The target was ribonuclease HII (UniProt B0R6T4), whose residues carry no prefix here: MARFGVDEAGKGPVLGSMFAAAVAGDPAAVPDGVADSKRLSADRRAELDDRVRASMRVGVAEVPVDRIDDPETDMNTLTVAAQADALGRVVADGMAGYVDAGDVNEQRFGRRVANRVAADVAVTAEHGADDEYDLVAAASIVAKVARDAHVDALAAAFDADIGSGYPSDSTTREFLAAYVREHGELPECARASWQTSRDALGAAEQSALDEF

The starting antibody Fv had heavy (H:) and light (L:) chains, each numbered sequentially: VH: EVQLVESGGGLVKPGGSLRLSCAASSYSFSVAWMSWVRQAPGKGLEWVGRIKSKVDTETTDYAAPVQGRFTISRDDSKNTLYLQMNSLKTEDTAVYYCTTEWRDDSGYYFDWWGQGTLVTVSS VL: DVQMTQSPSSLSASVGDRVTITCRASQGISSALAWYQQRPGKAPNLLIWDASSLESGVPSRFSGSGSGTDFTLTISTLQPEDFATYYCQQANSFPLTFGQGTKVEIK

Predicted starting complex, target first:
């Protein structure tokens, strides 16, 4: 019986997009090893991603920086929309499955996801669903690999080490500071609404004033 | 299931300060928007202020009567919401509830509530 | 700010009665309205959001209707546990505001 799992990656970074992934198919077809997704190396995740895509239906949705920076929305609403978009690419009427809950109220999160999917699906949202259900763990891997590939593409485009894209990563903060110092503006991949981005702009503005 | 437990209420003189805490039992606290709502004895409910999640930049908003006197903060590592109340007035006497604020396309709502903690501001 | 006015301020009713409470907003709020129940000595509980959407776990005897400025909460068959104070809340704009409450008392 075909079922589905959904998760997202990249909710917290200052650089780049957030991704949601949905994986649908027979749970017995899920490759071995997905259950340990949090402890996997990047190479192992990429290997498992290839195997998941070979044996199962996969949908991916990207939420780009300009949507994340839109003051008319919020990250929880964007997470619902991304999960629903990814899920809608792989489901048909009558399917049931699990999603990793991106809000404190699991039942409300699941209802919001289901309401945005055109197919008639039964969604059960749970915190830590990627630890409990192999299809959700597989979706987590797919979303993380999509996020990793996106970060690699950004690094290549800027010809720079940009780190992980997270505010806690000093390489990421150094990239932002250097870019703003050189160009007078944020790189297009930076989430302008994040405090890390505002701090980088403020520091460069102060340095420019000191030179005058 | 989400449980919210307020603490730190008590008796304080006008002009004094008090810090309330709200402990959450949810691993998803870091993605929650949180509000404070108060209820003066025998009166109705009054929204006090809110703080957004860290990923939504922890933006705070306050009701006019408390603007500049109250500060909302959060510590996601402890699953705890705070309300720092300065320059307290007798009008601030109330039961203070912490609550989760959630957004729908239609608006903003409060789904999980603590039991409240009483703040009495009296000479 | 949007003012919310509830009617009546209180009412007396018997178990089994149909109870209707109204709420008026001082300006249009579309369907952005919630209803809360507060039993004596307890915190409020969300009953209804988006004017008519029933919160999970709330009995089906509760229903909401309305849009714009005029809204209604209905309890079709009052139960002993329904003796409480009911508040509406406009959910459209900040500051979020509540009605003054309607106390439902046993006759």
């Amino acid at each position: 019986m075909a079922r589905f799992g959904v998760d997202e990656a990249g909710k917290g970074p200052v650089l780049g997009s957030m991704f949601a992934a949905a994986v649908a198919g027979d749970p017995a077809a899920v490759p071995d090893g997905v259950a340990d997704s949090k402890r996997l190396s990047a190479d192992r995740r990429a290997e498992l991603d290839d195997r998941v895509r070979a044996s199962m239906r996969v949908g991916v949705a990207e939420v780009p920086v300009d949507r994340i920076d839109d003051p008319e929305t919020d990250m929880n609403t964007l997470t619902v929309a991304a999960q629903a978009d990814a899920l809608g690419r792989v489901v048909a009427d009558g399917m049931a499955g699990y999603v990793d809950a991106g809000d404190v109220n699991e039942q409300r999160f699941g209802r919001r996801v289901a309401n945005r999917v055109a197919a008639d699906v039964a969604v059960t949202a749970e915190h830590g669903a990627d630890d409990e259900y192999d299809l959700v763990a597989a979706a987590s891997i797919v979303a993380k690999v999509a996020r990793d590939a996106h970060v690699d593409a950004l690094a290549a485009a800027f010809d720079a080490d940009i780190g992980s894209g997270y505010p806690s990563d000093s390489t990421t903060r150094e990239f932002l500071a250097a870019y703003v110092r050189e160009h007078g503006e944020l790189p297009e991949c930076a989430r302008a609404s994040w405090q890390t981005s505002r701090d980088a702009l403020g520091a460069a503005e102060q340095s420019a004033l000191d030179e005058f | 299931e989400v449980q919210l437990v307020e603490s730190g209420g008590g008796l304080v003189k006008p002009g004094g300060s008090l810090r309330l805490s709200c402990a959450a039992s949810s691993y998803s606290f870091s993605v929650a928007w949180m509000s404070w709502v108060r209820q003066a004895p025998g009166k109705g409910l009054e929204w006090v202020g809110r703080i957004k999640s860290k990923v939504d930049t922890e933006t705070t908003d306050y009701a006019a009567p408390v603007q500049g006197r109250f500060t909302i903060s959060r510590d996601d590592s402890k699953n705890t919401l705070y309300l720092q109340m300065n320059s307290l007035k007798t009008e601030d006497t109330a039961v203070y509830y912490c609550t989760t604020e959630w957004r729908d396309d239609s608006g903003y709502y409060f789904d999980w509530w603590g039991q409240g903690t009483l703040v009495t501001v009296s000479s | 700010d949007v003012q919310m006015t509830q009617s009546p301020s209180s009412l007396s009713a018997s178990v089994g009665d149909r109870v209707t409470i109204t709420c008026r907003a001082s300006q249009g709020i579309s369907s952005a309205l919630a209803w809360y129940q507060q039993r004596p000595g307890k915190a409020p509980n969300l009953l209804i959001w988006d004017a008519s959407s029933l919160e999970s776990g709330v009995p089906s005897r509760f229903s909401g209707s309305g849009s714009g400025t005029d809204f209604t909460l209905t309890i079709s068959t009052l139960q002993p546990e329904d003796f409480a104070t009911y508040y509406c809340q406009q959910a459209n704009s900040f500051p979020l505001t509540f009605g003054q409450g309607t106390k439902v008392e046993i006759k």

All structures were generated by a model, and the effects on binding were predicted from them, not measured.

## Round 1: H:W112H

H:Trp112 in CDR-H3, which only grazed the target's Asn105, became histidine. Predicted affinity held level. The histidine lay against Asn105 and hydrogen-bonded to it, but losses elsewhere, including the salt bridge from L:Glu55 to Arg108, may have offset that.

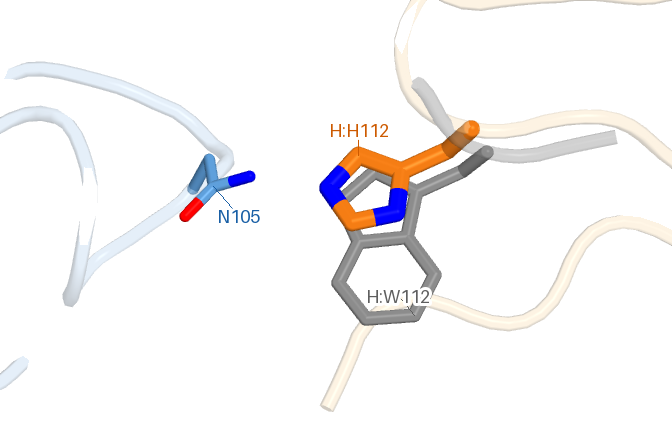
H:W112H beside Asn105, with the old side chain gray, the new one orange and the target blue. These views use one predicted model apiece and draw its polar contacts as dashes; a bond that most other predictions lack is treated as absent in the text.

## Round 2: H:R103H

Histidine replaced H:Arg103 in CDR-H3, which hydrogen-bonded to the Glu72 backbone, touched Thr73 and formed a salt bridge with Asp74. The modelled interaction got far weaker. The histidine could not be placed reliably; being shorter and mostly uncharged, it probably could not serve this acidic loop as arginine had.

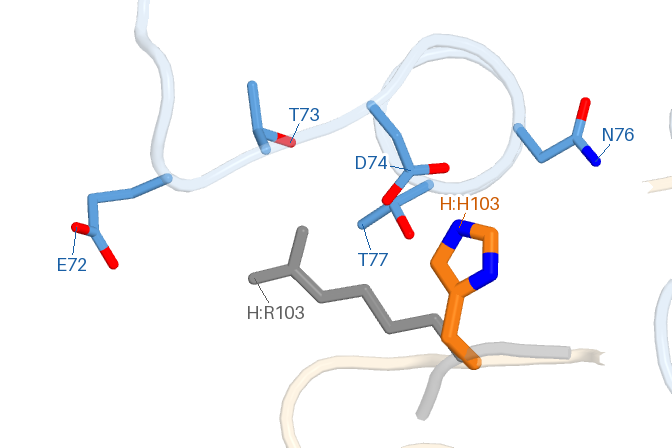
H:R103H with Glu72, Thr73 and Asp74.

## Round 3: H:W112Q

Glutamine took the place of H:Trp112 and its faint contact with Asn105. Predicted affinity decreased. Glutamine found no lasting partner, and H:Ser28 and H:Ala32 lost contact with Val104, suggesting that a ring at H:112 helped seat this region.

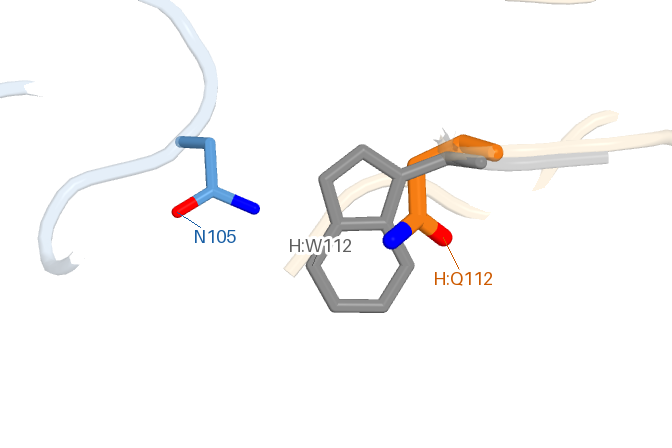
H:W112Q near Asn105.

## Round 4: H:W112Y

The same tryptophan, at the fringe of Asn105, was changed to tyrosine. The modelled interaction got stronger, and H:W112Y entered the parent sequence. Tyrosine rested against both Val104 and Asn105, although H:Ala32 left Val104. Its ring, between histidine and tryptophan in size, probably fitted this target loop better.

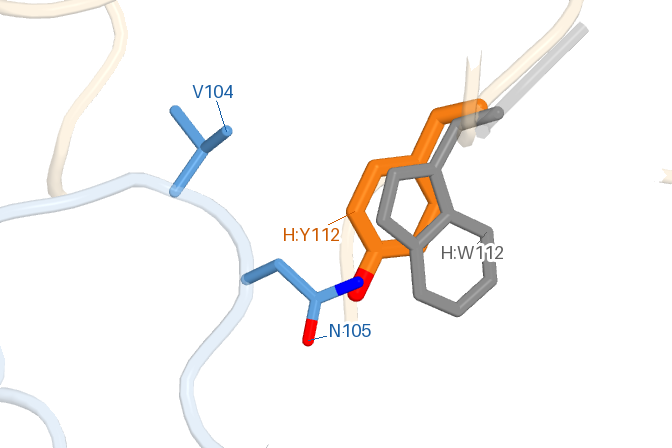
H:W112Y with Val104 and Asn105.

## Round 5: H:S28V

In CDR-H1, H:Ser28, then touching Val104, became valine. This was predicted to be neutral. Valine touched His127 as well as Val104, but H:Arg103 lost its salt bridge to Asp74, possibly cancelling any gain.

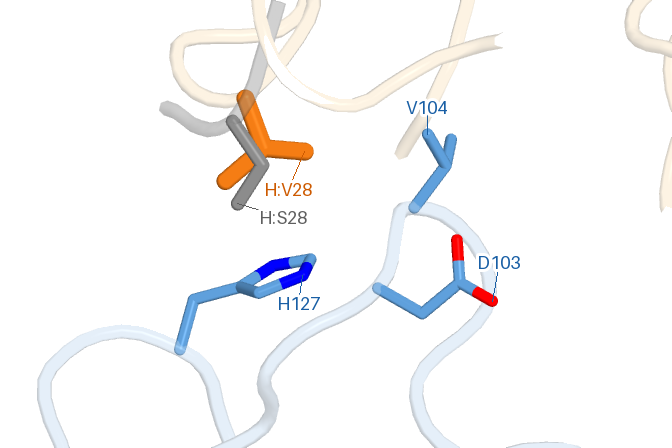
H:S28V with Asp103, Val104 and His127.

## Round 6: H:V31D

Aspartate replaced H:Val31, a CDR-H1 residue whose backbone hydrogen-bonded to Asn76. Predicted affinity increased, so the mutation was kept. The backbone bond survived, the carboxylate formed a salt bridge with Lys11, and H:Ala32 returned to Val104. Pairing with the lysine's positive charge, which valine could not do, was the likely benefit.

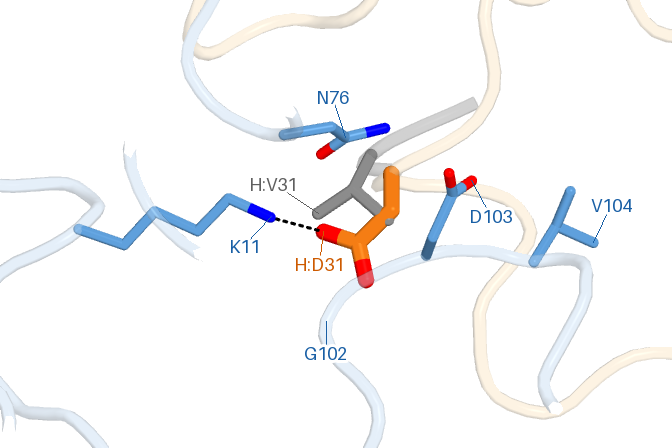
H:V31D with Lys11, Asn76 and Gly102 to Val104.

## Round 7: H:V55H

In CDR-H2, H:Val55 sat against Lys11, Met75 and Trp194. Mutating it to histidine left the modelled interaction about as strong as in the parent sequence. Histidine met the same neighbours, apparently offering them little that valine had not.

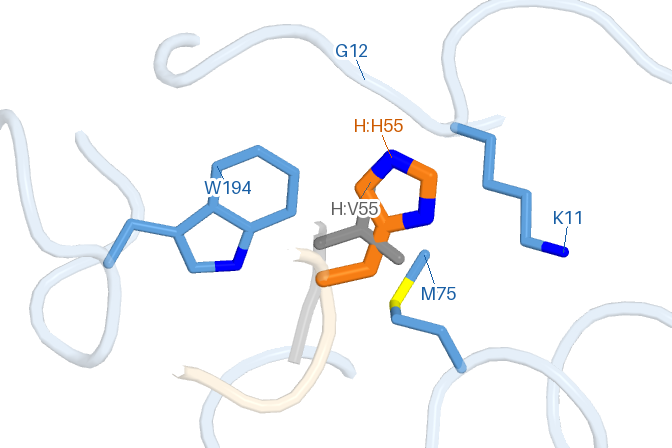
H:V55H among Lys11, Gly12, Met75 and Trp194.

## Round 8: H:S28N

H:Ser28, now touching Val104 and hydrogen-bonded to His127, became asparagine. There was no appreciable change in predicted affinity. Asparagine stayed against both residues but hydrogen-bonded to the Ala101 backbone instead of His127, plausibly an even trade.

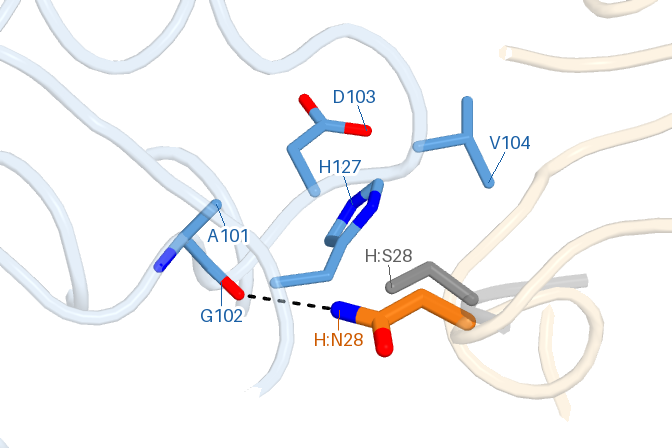
H:S28N with Ala101, Val104 and His127.

## Round 9: H:V55Y

Tyrosine replaced H:Val55, still lying against Lys11, Met75 and Trp194. The mutation was predicted to be beneficial and joined the parent sequence. Tyrosine retained Lys11 and Met75 and exchanged Trp194 for Gly12. Glycine leaves the backbone exposed, and the larger ring may have covered a surface beyond the reach of valine or histidine.

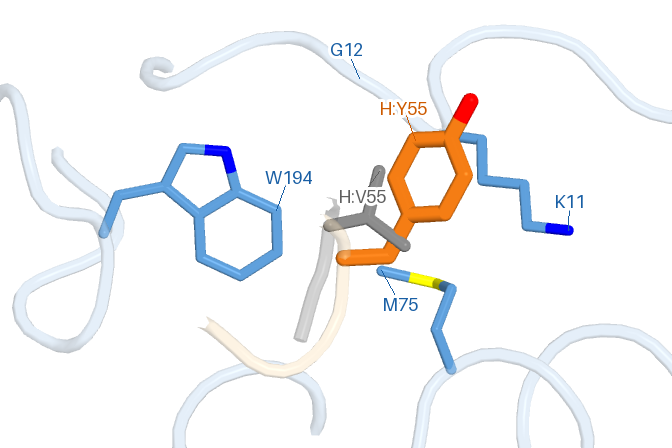
H:V55Y among Lys11, Gly12, Met75 and Trp194.

## Round 10: H:D104M

H:Asp104 in CDR-H3 had no consistent contact with the target and was changed to methionine. Predicted affinity stayed about the same. Methionine lay along Arg112 but could not complement its charge, and other contacts came and went, including a lost hydrogen bond from L:Ser56 to Gln107.

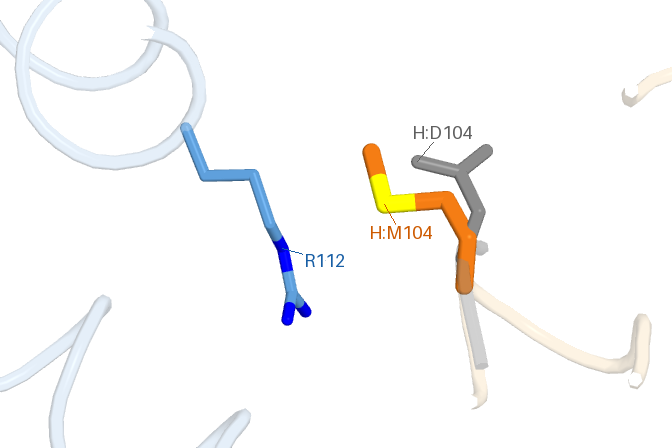
H:D104M beside Arg112.

## Round 11: H:A32Y

H:Ala32, tucked against Val104 from CDR-H1, became tyrosine. A large decrease in predicted affinity followed. Tyrosine still touched Val104, but the hydrogen bonds from H:Ser28 to His127 and H:Asp111 to Asn105 disappeared, and H:Glu1 came near the similarly charged Glu106. The added bulk probably shifted the surrounding interface.

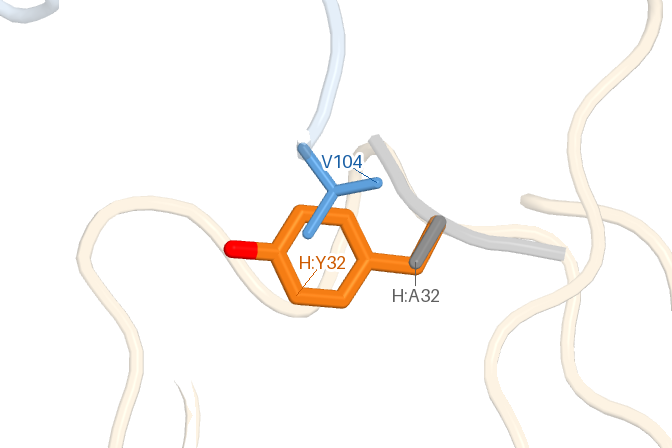
H:A32Y beside Val104.

## Round 12: H:D104Q

Glutamine was tried in place of H:Asp104, which still lacked a stable target partner. The modelled interaction was essentially unchanged. Glutamine merely brushed Arg112, suggesting that a longer but uncharged polar group was not enough.

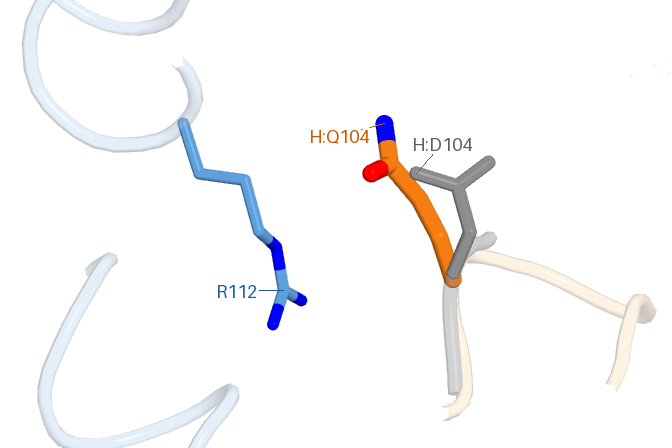
H:D104Q near Arg112.

## Round 13: H:D104E

The unengaged H:Asp104 was next lengthened to glutamate. Predicted affinity increased, and the parent sequence took up the mutation. Glutamate formed salt bridges with Arg111 and Arg112 on a target helix and rested against Arg112. Reach and charge both appeared necessary, since aspartate had only the charge, and methionine and glutamine only the length.

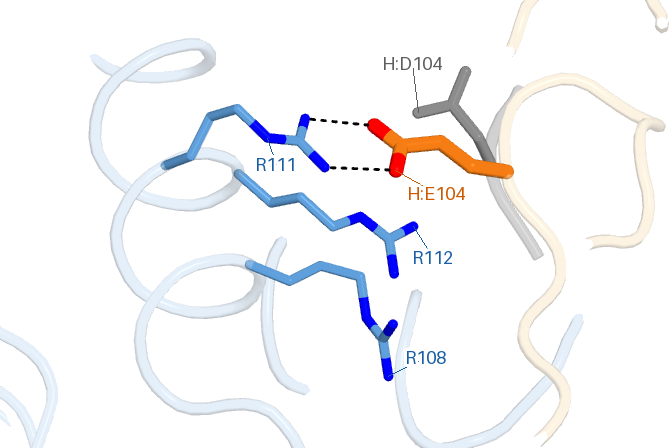
H:D104E with Arg108, Arg111 and Arg112.

## Round 14: H:A32I

Isoleucine replaced H:Ala32 at its contact with Val104. This was predicted to be deleterious, so alanine stayed. Isoleucine kept that contact, but H:Asp31 lost its backbone bond to Asn76, H:Tyr27 left Gly128, and H:Thr100 left Val104. As with tyrosine, crowding was the likely cause.

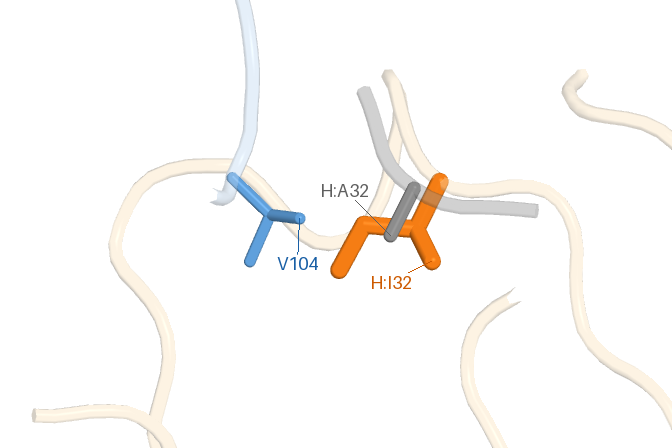
H:A32I beside Val104.

## What the predictions favored

The highest-ranked variant combined H:V31D, H:V55Y, H:D104E and H:W112Y, and its modelled interaction was far stronger than that of the starting design.

Its sequence was: VH: EVQLVESGGGLVKPGGSLRLSCAASSYSFSDAWMSWVRQAPGKGLEWVGRIKSKYDTETTDYAAPVQGRFTISRDDSKNTLYLQMNSLKTEDTAVYYCTTEWREDSGYYFDYWGQGTLVTVSS VL: DVQMTQSPSSLSASVGDRVTITCRASQGISSALAWYQQRPGKAPNLLIWDASSLESGVPSRFSGSGSGTDFTLTISTLQPEDFATYYCQQANSFPLTFGQGTKVEIK

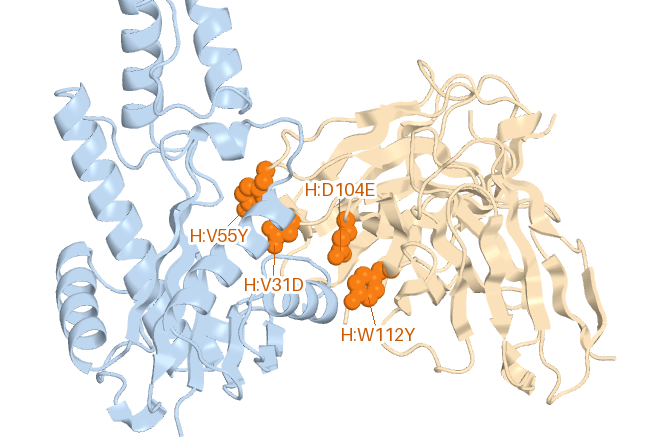
The final complex, with the target pale blue, the binder pale orange and the mutated side chains as orange spheres.

The predictions favored charges placed within reach of their opposites: aspartate at H:31 for Lys11, and glutamate at H:104 for Arg111 and Arg112. Along the same helix, H:Asp111 paired with Arg108, while H:Trp102 and L:Trp49 lay against Arg108 and Arg111, respectively, though none of these antibody residues was varied. Facing the acidic loop, arginine at H:103 was much preferred to histidine, and in the final model it held the Glu72 backbone.

For packing, tyrosine was favored at H:55, over Lys11, Gly12 and Met75, and at H:112, against Asn105. Position H:32 did best with a small alanine beside Val104, whereas H:28 accepted serine, valine or asparagine about equally. The predictions argued against bulk at H:32, histidine at H:103 and glutamine at H:112, and an added contact alone often left predicted affinity where it was.